User: A lone tyrosine, set in a helix among charged neighbors, marks a site on ketosteroid isomerase from Xanthomonadaceae. How does this nanobody meet it?

Target: MPADPKSVLTAANAAVSRGDHAAFLAHCTDDVVWHFIGDRTIRGKADIQRYMDEIYVRPPEVVVDRLIADTDHVVAIGRITITDADGQATTSDYSDAWRLRDGKLAELHAFVVARDD

Starting nanobody: QVQLQESGGGLVAAGGSLRLSCAASGNTDFINTMGWYRQAPGKERELVASIAFSGKTNYADSVKGRFTISRDNAKNTVYLAMASLKPEDTAVYYCAATKLPLSSRRVYNPKAWNYWGQGTQVTVSS

The predicted pose of the binder on its target:
Amino acid sequence: MPADPKSVLTAANAAVSRGDHAAFLAHCTDDVVWHFIGDRTIRGKADIQRYMDEIYVRPPEVVVDRLIADTDHVVAIGRITITDADGQATTSDYSDAWRLRDGKLAELHAFVVARDD
Amino acid sequence: QVQLQESGGGLVAAGGSLRLSCAASGNTDFINTMGWYRQAPGKERELVASIAFSGKTNYADSVKGRFTISRDNAKNTVYLAMASLKPEDTAVYYCAATKLPLSSRRVYNPKAWNYWGQGTQVTVSS
């Protein structure tokens, strides 16, 4: 039974919002890839977990303005606020385009633009 | 978790050149933006130049055309090539870094930067 791409992403992002990075990665394929456009590419669960552990020292605040999906893709558009260990918050506009494979998150193209305010 | 170490400061005659280096060590994965600030006695710390992981740069107006920032992403090292130095460039120069991307406006806010070096003195004599 094919999983609904919106439901898969929603469940995965809920894990991030509660700080459970292992639960997020359980929704991903073993060869998952994160492309941060204009930055770098992070490949595989181990390196993605290191990124999440280092950057999401506190669970991010995520606003989803829109979810758009077809058979094997889901796109979330919104804002993300990341608060560092010193309490400094950075808010960015984002567009996260995910490709799914076998009901799991396989490849992210992330467009993240830091806001001035 | 990230330590920044500046080098290359010193005394130089006006019109001369210096090249500063800053190496990041420790937990250096995912450093996005690196840069240089400076502080002269009795003045506030100000941005000199910044460079994102992508290579996008910003420069203070006072140094445009004279200073060039560059980085080596594999070594997590940022460089500042300073030419046509003036006595007004005399300051302690600080390396700074953050793991989050910064907008062109936010690079000018010292509070947006998570990691700071100890500083290296640059003195330009007339």

Model: All structures and binding effects here are computed predictions, not laboratory measurements. Numbering runs sequentially along each chain, without an antibody scheme. In the binder's CDR1 loop, F30 lies against that tyrosine, target Y51. CDR2 meets target strand residues D39 and R40, while CDR3 reaches from the target's helix across I82 and T90 to D116.

User: What does the binder candidate S54Y/S103N do?

Model: Predicted binding is greatly reduced. Originally, S54 in CDR2 grazes target G38, and S103 in CDR3 hydrogen-bonds to target D116. Larger side chains may fit poorly there, but the candidate has no reliable placement to inspect.

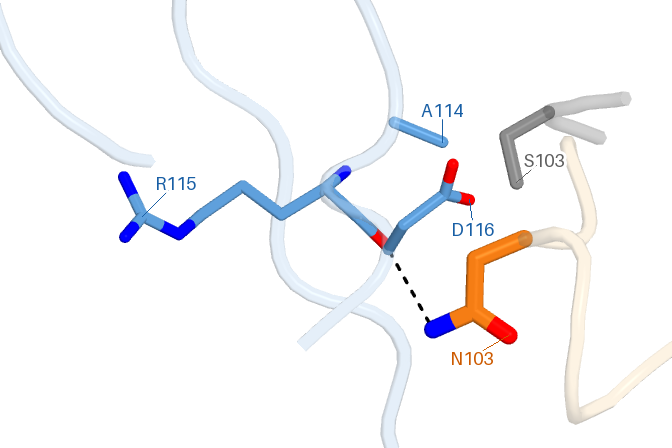
S103N near target A114, R115 and D116, with the old side chain gray, the new one orange and target residues blue. Dashes in these pictures mark polar contacts in a single prediction; some don't hold up in repeat predictions, and the text doesn't count them.

User: And N27D/K99V?

Model: It is a much poorer predicted binder than the start, where target E54 takes a hydrogen bond from CDR1's N27 and a salt bridge from CDR3's K99. The new geometry is uncertain, but adding an acid and removing a positive charge plausibly both disfavor that glutamate.

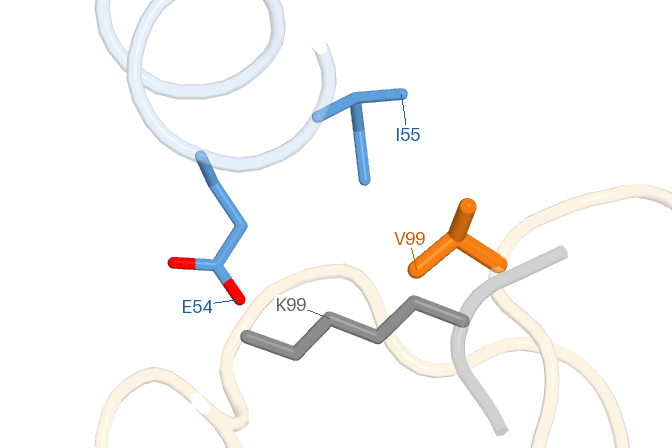
K99V beside target E54 and I55.

User: What about F30W/I31T in CDR1?

Model: Predicted binding falls sharply. Binder F30 nestles among target I42, R50, Y51 and E54, while binder I31 hydrogen-bonds through its backbone to target R40. Tryptophan may be too bulky, though without a dependable pose threonine cannot be excluded as the cause.

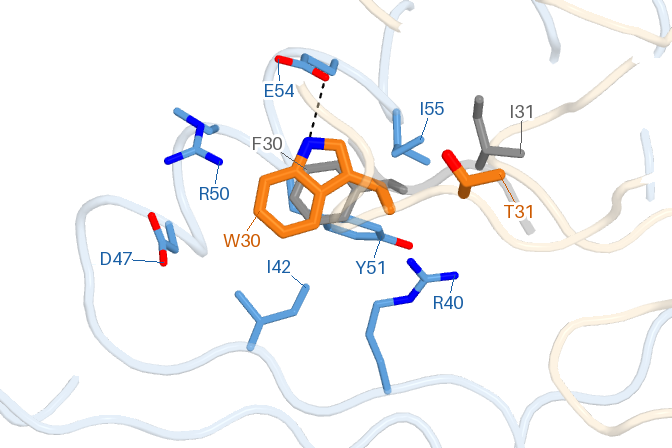
F30W/I31T with target R40, I42, R50, Y51 and E54.

User: How does F30V/S54A fare?

Model: Predicted binding is far below the start's, and the arrangement is unresolved. Valine probably cannot span the helix surface that the phenyl ring covers, although the substitution beside target G38 may contribute.

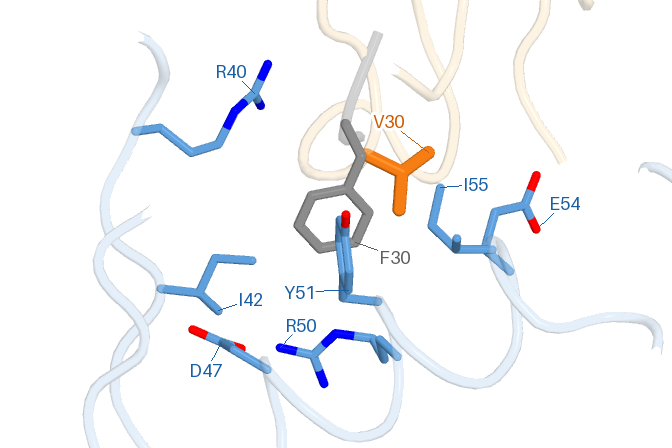
F30V facing target I42, R50, Y51 and E54.

User: What happens with I31W/L100H?

Model: This is a poorer predicted binder. In the start, binder I31 makes its backbone bond to target R40, and CDR3's L100 rests on target I82 and T90. Extra bulk or polarity could disturb these contacts, but the new ones cannot be assigned with confidence.

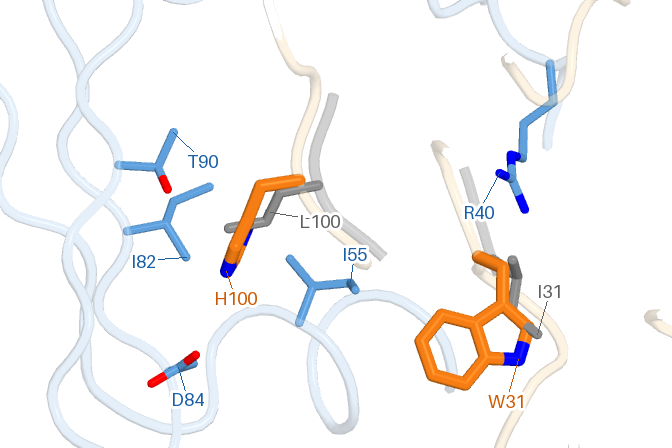
I31W/L100H with target R40, I82 and T90.

User: And S54G/R105K?

Model: Predicted binding is improved, making this the running best. Binder G54 brushes target G38 just as serine does. In CDR3, K105 keeps arginine's contact with target D116 and adds a salt bridge. That charge pairing is a plausible reason, though glycine's backbone freedom could also help.

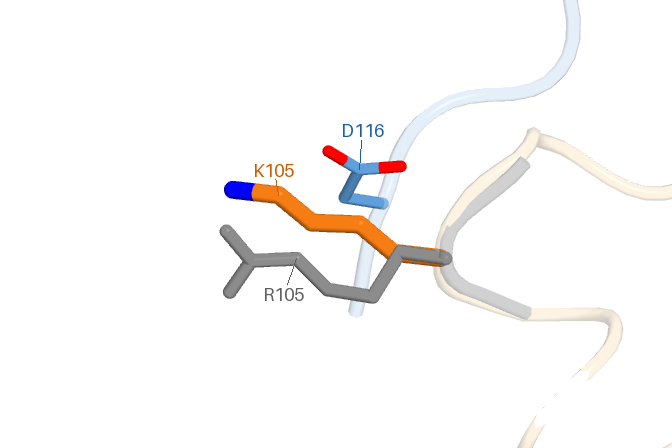
R105K beside target D116.

User: From there, what does D29R/F30L do?

Model: It greatly reduces predicted binding. Binder D29 forms a salt bridge with target R50, whereas R29 brings a like charge near it, pairing instead with target E54 and bonding through its backbone to target R40. Binder L30 gains target I55 but loses R40, I42 and R50. Binder K99 also loses its bridge to target E54, so the new pairing may merely displace an existing one.

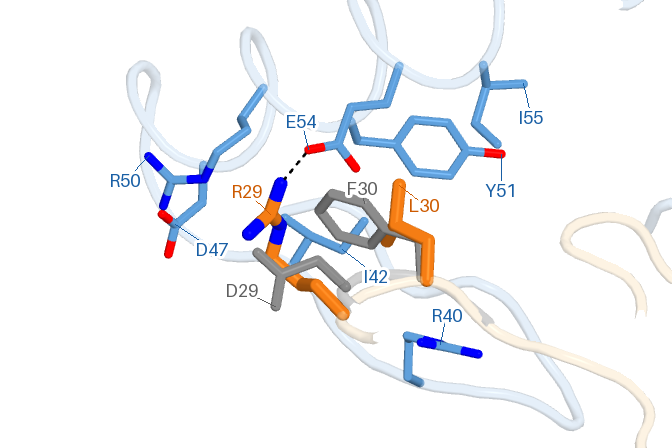
D29R/F30L among target R40, R50, Y51, E54 and I55.

User: What about F30Y/G54P?

Model: The candidate is a far poorer predicted binder, with no trustworthy pose. Tyrosine adds a hydroxyl to the ring lying against the target helix, and proline constrains CDR2 beside target G38. Either could spoil the fit.

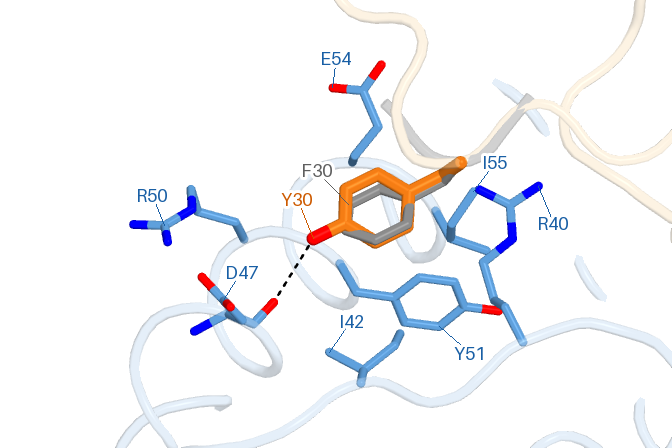
F30Y near target D47, R50, Y51 and E54.

User: And L100N/K105E?

Model: Predicted binding drops steeply. In the running best, L100 touches target I82 and K105 pairs with target D116. The candidate's placement is unclear, but a small amide would suit isoleucine less well, and glutamate should repel aspartate.

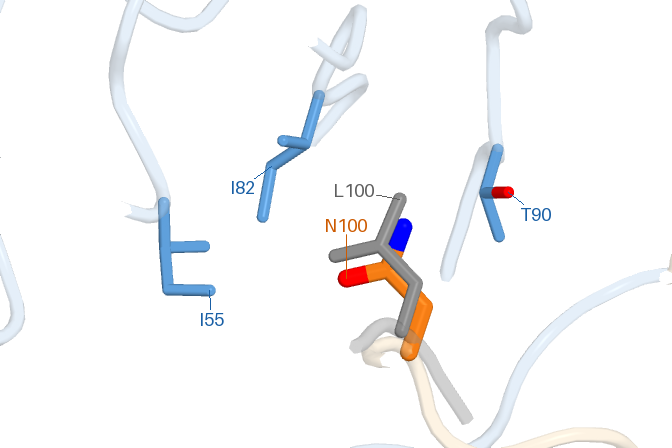
L100N with target I55, I82 and T90.

User: How does N32D/K105G compare?

Model: Predicted binding is reduced. In CDR1, N32's hydrogen bond to target D39 gives way to neighboring negative charges. Binder G105 makes a backbone hydrogen bond to target D116 but lacks lysine's packing and salt bridge. Both substitutions appear to worsen the match to an acidic surface.

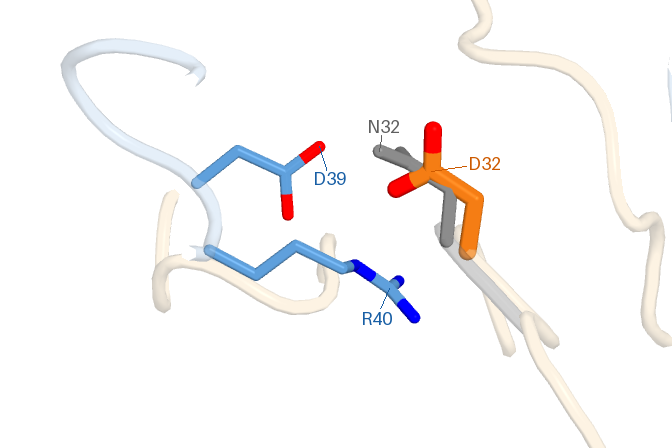
N32D beside target D39 and R40.

User: What does F30Y/K105A give?

Model: A poorer predicted binder. Binder Y30 hydrogen-bonds to the backbone of target D47 but loses target I42, while binder A105 touches target D116 without a salt bridge. Either loss could matter. The milder decline than with F30Y/G54P suggests that proline contributes to that earlier result.

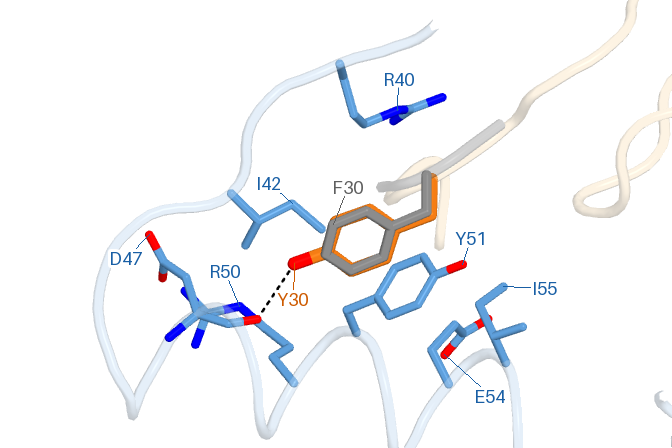
F30Y with target I42, D47, R50 and Y51.

User: And N32V/L100D?

Model: Predicted binding is much reduced, leaving no credible docked arrangement. Valine cannot reproduce binder N32's side-chain hydrogen bonding, here with target D39, and aspartate would put a charge where leucine meets the nonpolar target I82.

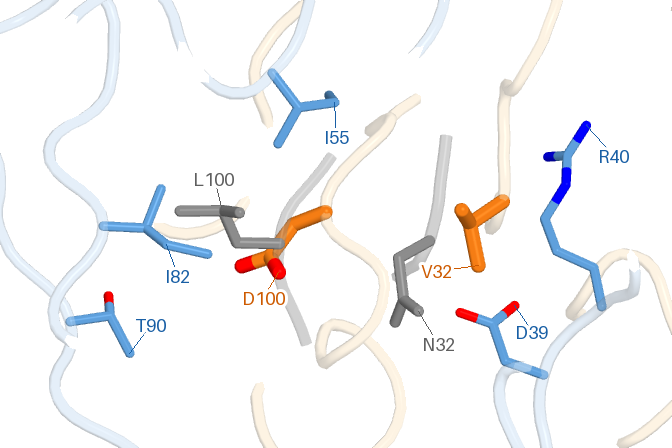
N32V/L100D with target D39, R40, I82 and T90.

User: What about T28S/N114S?

Model: It is a better predicted binder and becomes the running best. In CDR1, T28 has no lasting contact, while S28 skims target E54. In CDR3, N114's hydrogen bond to target D84 becomes a light touch from serine. The backbones of binder D29 and F30 gain hydrogen bonds to target E54, as binder N27 trades its own for packing. CDR1 may sit better on the helix, but neither substitution can be credited alone.

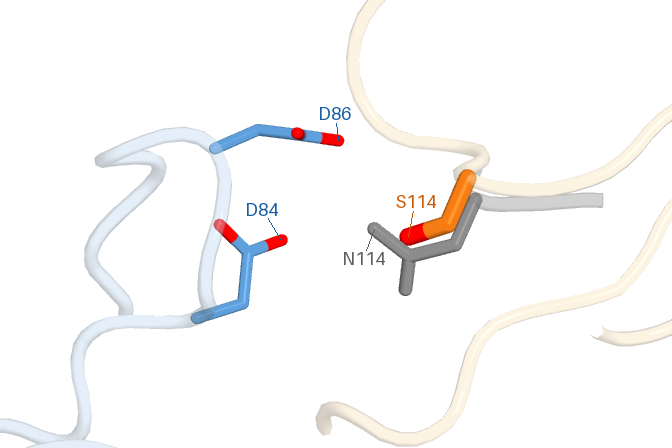
N114S near target D84 and D86.

User: On that background, how does F53Y/K99L do?

Model: Predicted binding is reduced. Either ring at CDR2 position 53 lies against target D39 and R40. Binder L99 retains target I55 but gives up lysine's packing and salt bridge with target E54, and CDR1 also loses some hold on that glutamate. The missing charge is the likelier cause, consistent with N27D/K99V, though it is not isolated.

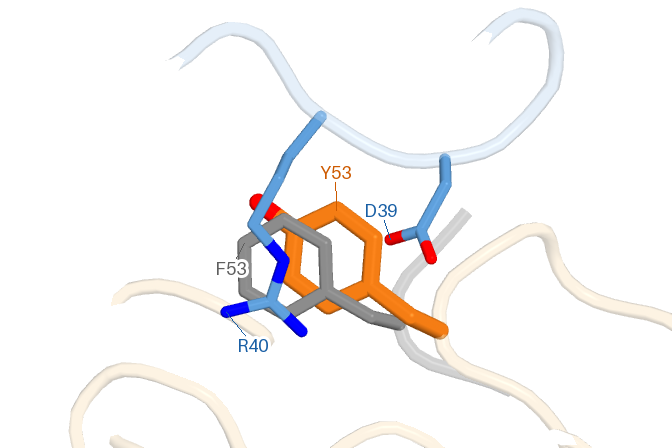
F53Y against target D39 and R40.

User: And S104E/N109D?

Model: Predicted binding is essentially unchanged, so the running best stands. Neither CDR3 position holds a steady contact before or after, which may be why the added acids are tolerated.

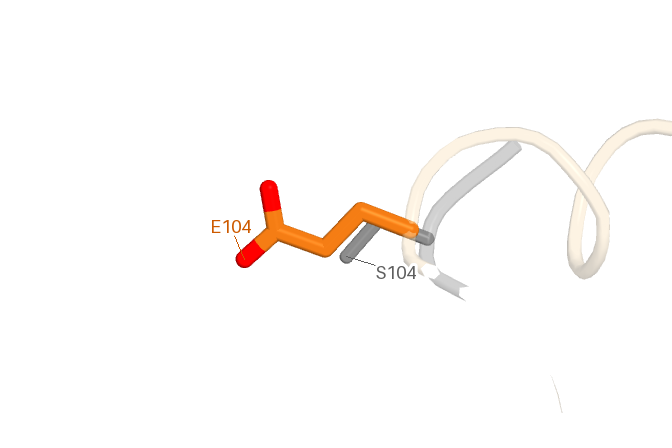
S104E, with no target residue near enough to draw.

User: What does L100H/P101S do?

Model: It leaves predicted binding about level and is not carried forward. Binder H100 preserves leucine's contacts with target I82 and T90 and adds a hydrogen bond to the latter. Binder S101 only grazes target A114, where proline rests, and binder D29 loses its backbone bond to target E54. Gains and losses may cancel. This also hints that tryptophan is the trouble in I31W/L100H, although the backgrounds differ.

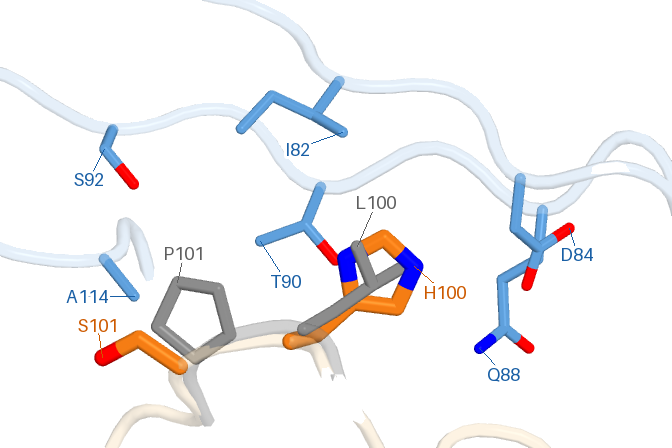
L100H/P101S with target I82, T90 and A114.

User: How about S104E/W113Y?

Model: Predicted binding is improved, and this becomes the running best. Binder E104 now just reaches target D116, while CDR3 position 113 has no persistent contact with either ring. Binder L100 gains contact with target D84 and Q88, but binder N32 loses its bond to target D39, and framework R71 nears the like-charged target R40. These contacts do not clearly explain the gain.

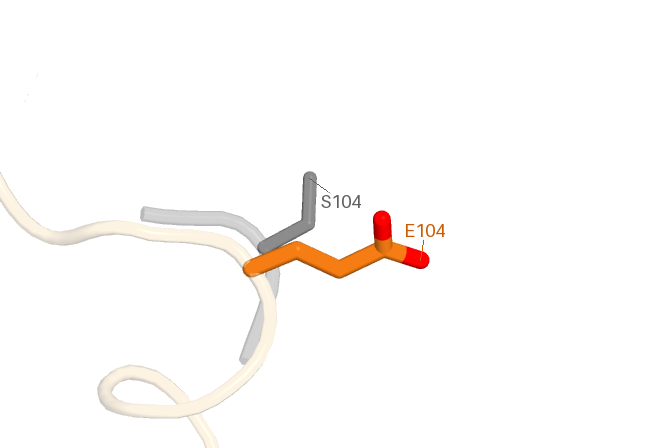
S104E, without any target residue in drawing range.

User: Which design is best overall?

Model: The one carrying T28S/S54G/S104E/R105K/W113Y/N114S, a far better predicted binder than the start.

Its sequence: QVQLQESGGGLVAAGGSLRLSCAASGNSDFINTMGWYRQAPGKERELVASIAFGGKTNYADSVKGRFTISRDNAKNTVYLAMASLKPEDTAVYYCAATKLPLSEKRVYNPKAYSYWGQGTQVTVSS

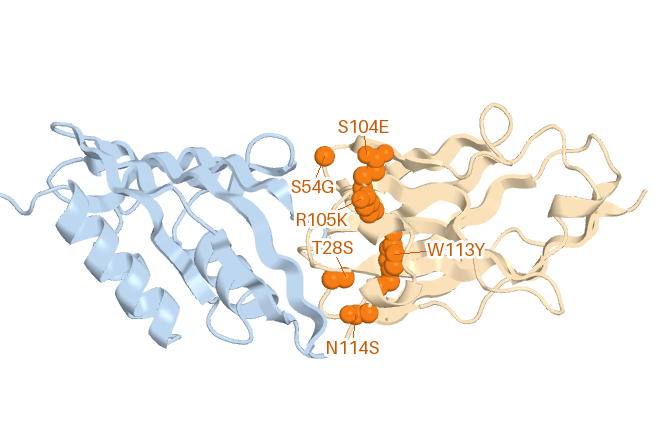
The final complex, with the target pale blue, the binder pale orange and side chains that differ from the start as orange spheres.

User: What does this target want from a binder?

Model: Substitutions come in pairs here, so individual preferences are inferences. At the target helix, the predictions favor phenylalanine at binder position 30, against target R50, Y51 and E54, and lysine at 99, paired with target E54. The CDR1 backbone adds hydrogen bonds to target R40 and E54, and binder F53 covers target D39 and R40.

Over target I82 and T90, they favor a residue that packs well at binder position 100: leucine, or possibly histidine. Near target D116, they favor a small hydrogen-bonding serine at 103 and lysine at 105, though that lysine's salt bridge is absent from the final model. Small residues also suit binder positions 28, 54 and 114, with S114 ultimately hydrogen-bonding to target D84.

The predictions argue against replacing binder F30, removing the charge at 99, or putting tyrosine or proline at 54. Candidates with acids at binder positions 27, 32, 100 or 105, which face acidic or nonpolar target residues, all have reduced predicted binding. Added negative charge appears acceptable at the margins of the interface, as at binder position 104.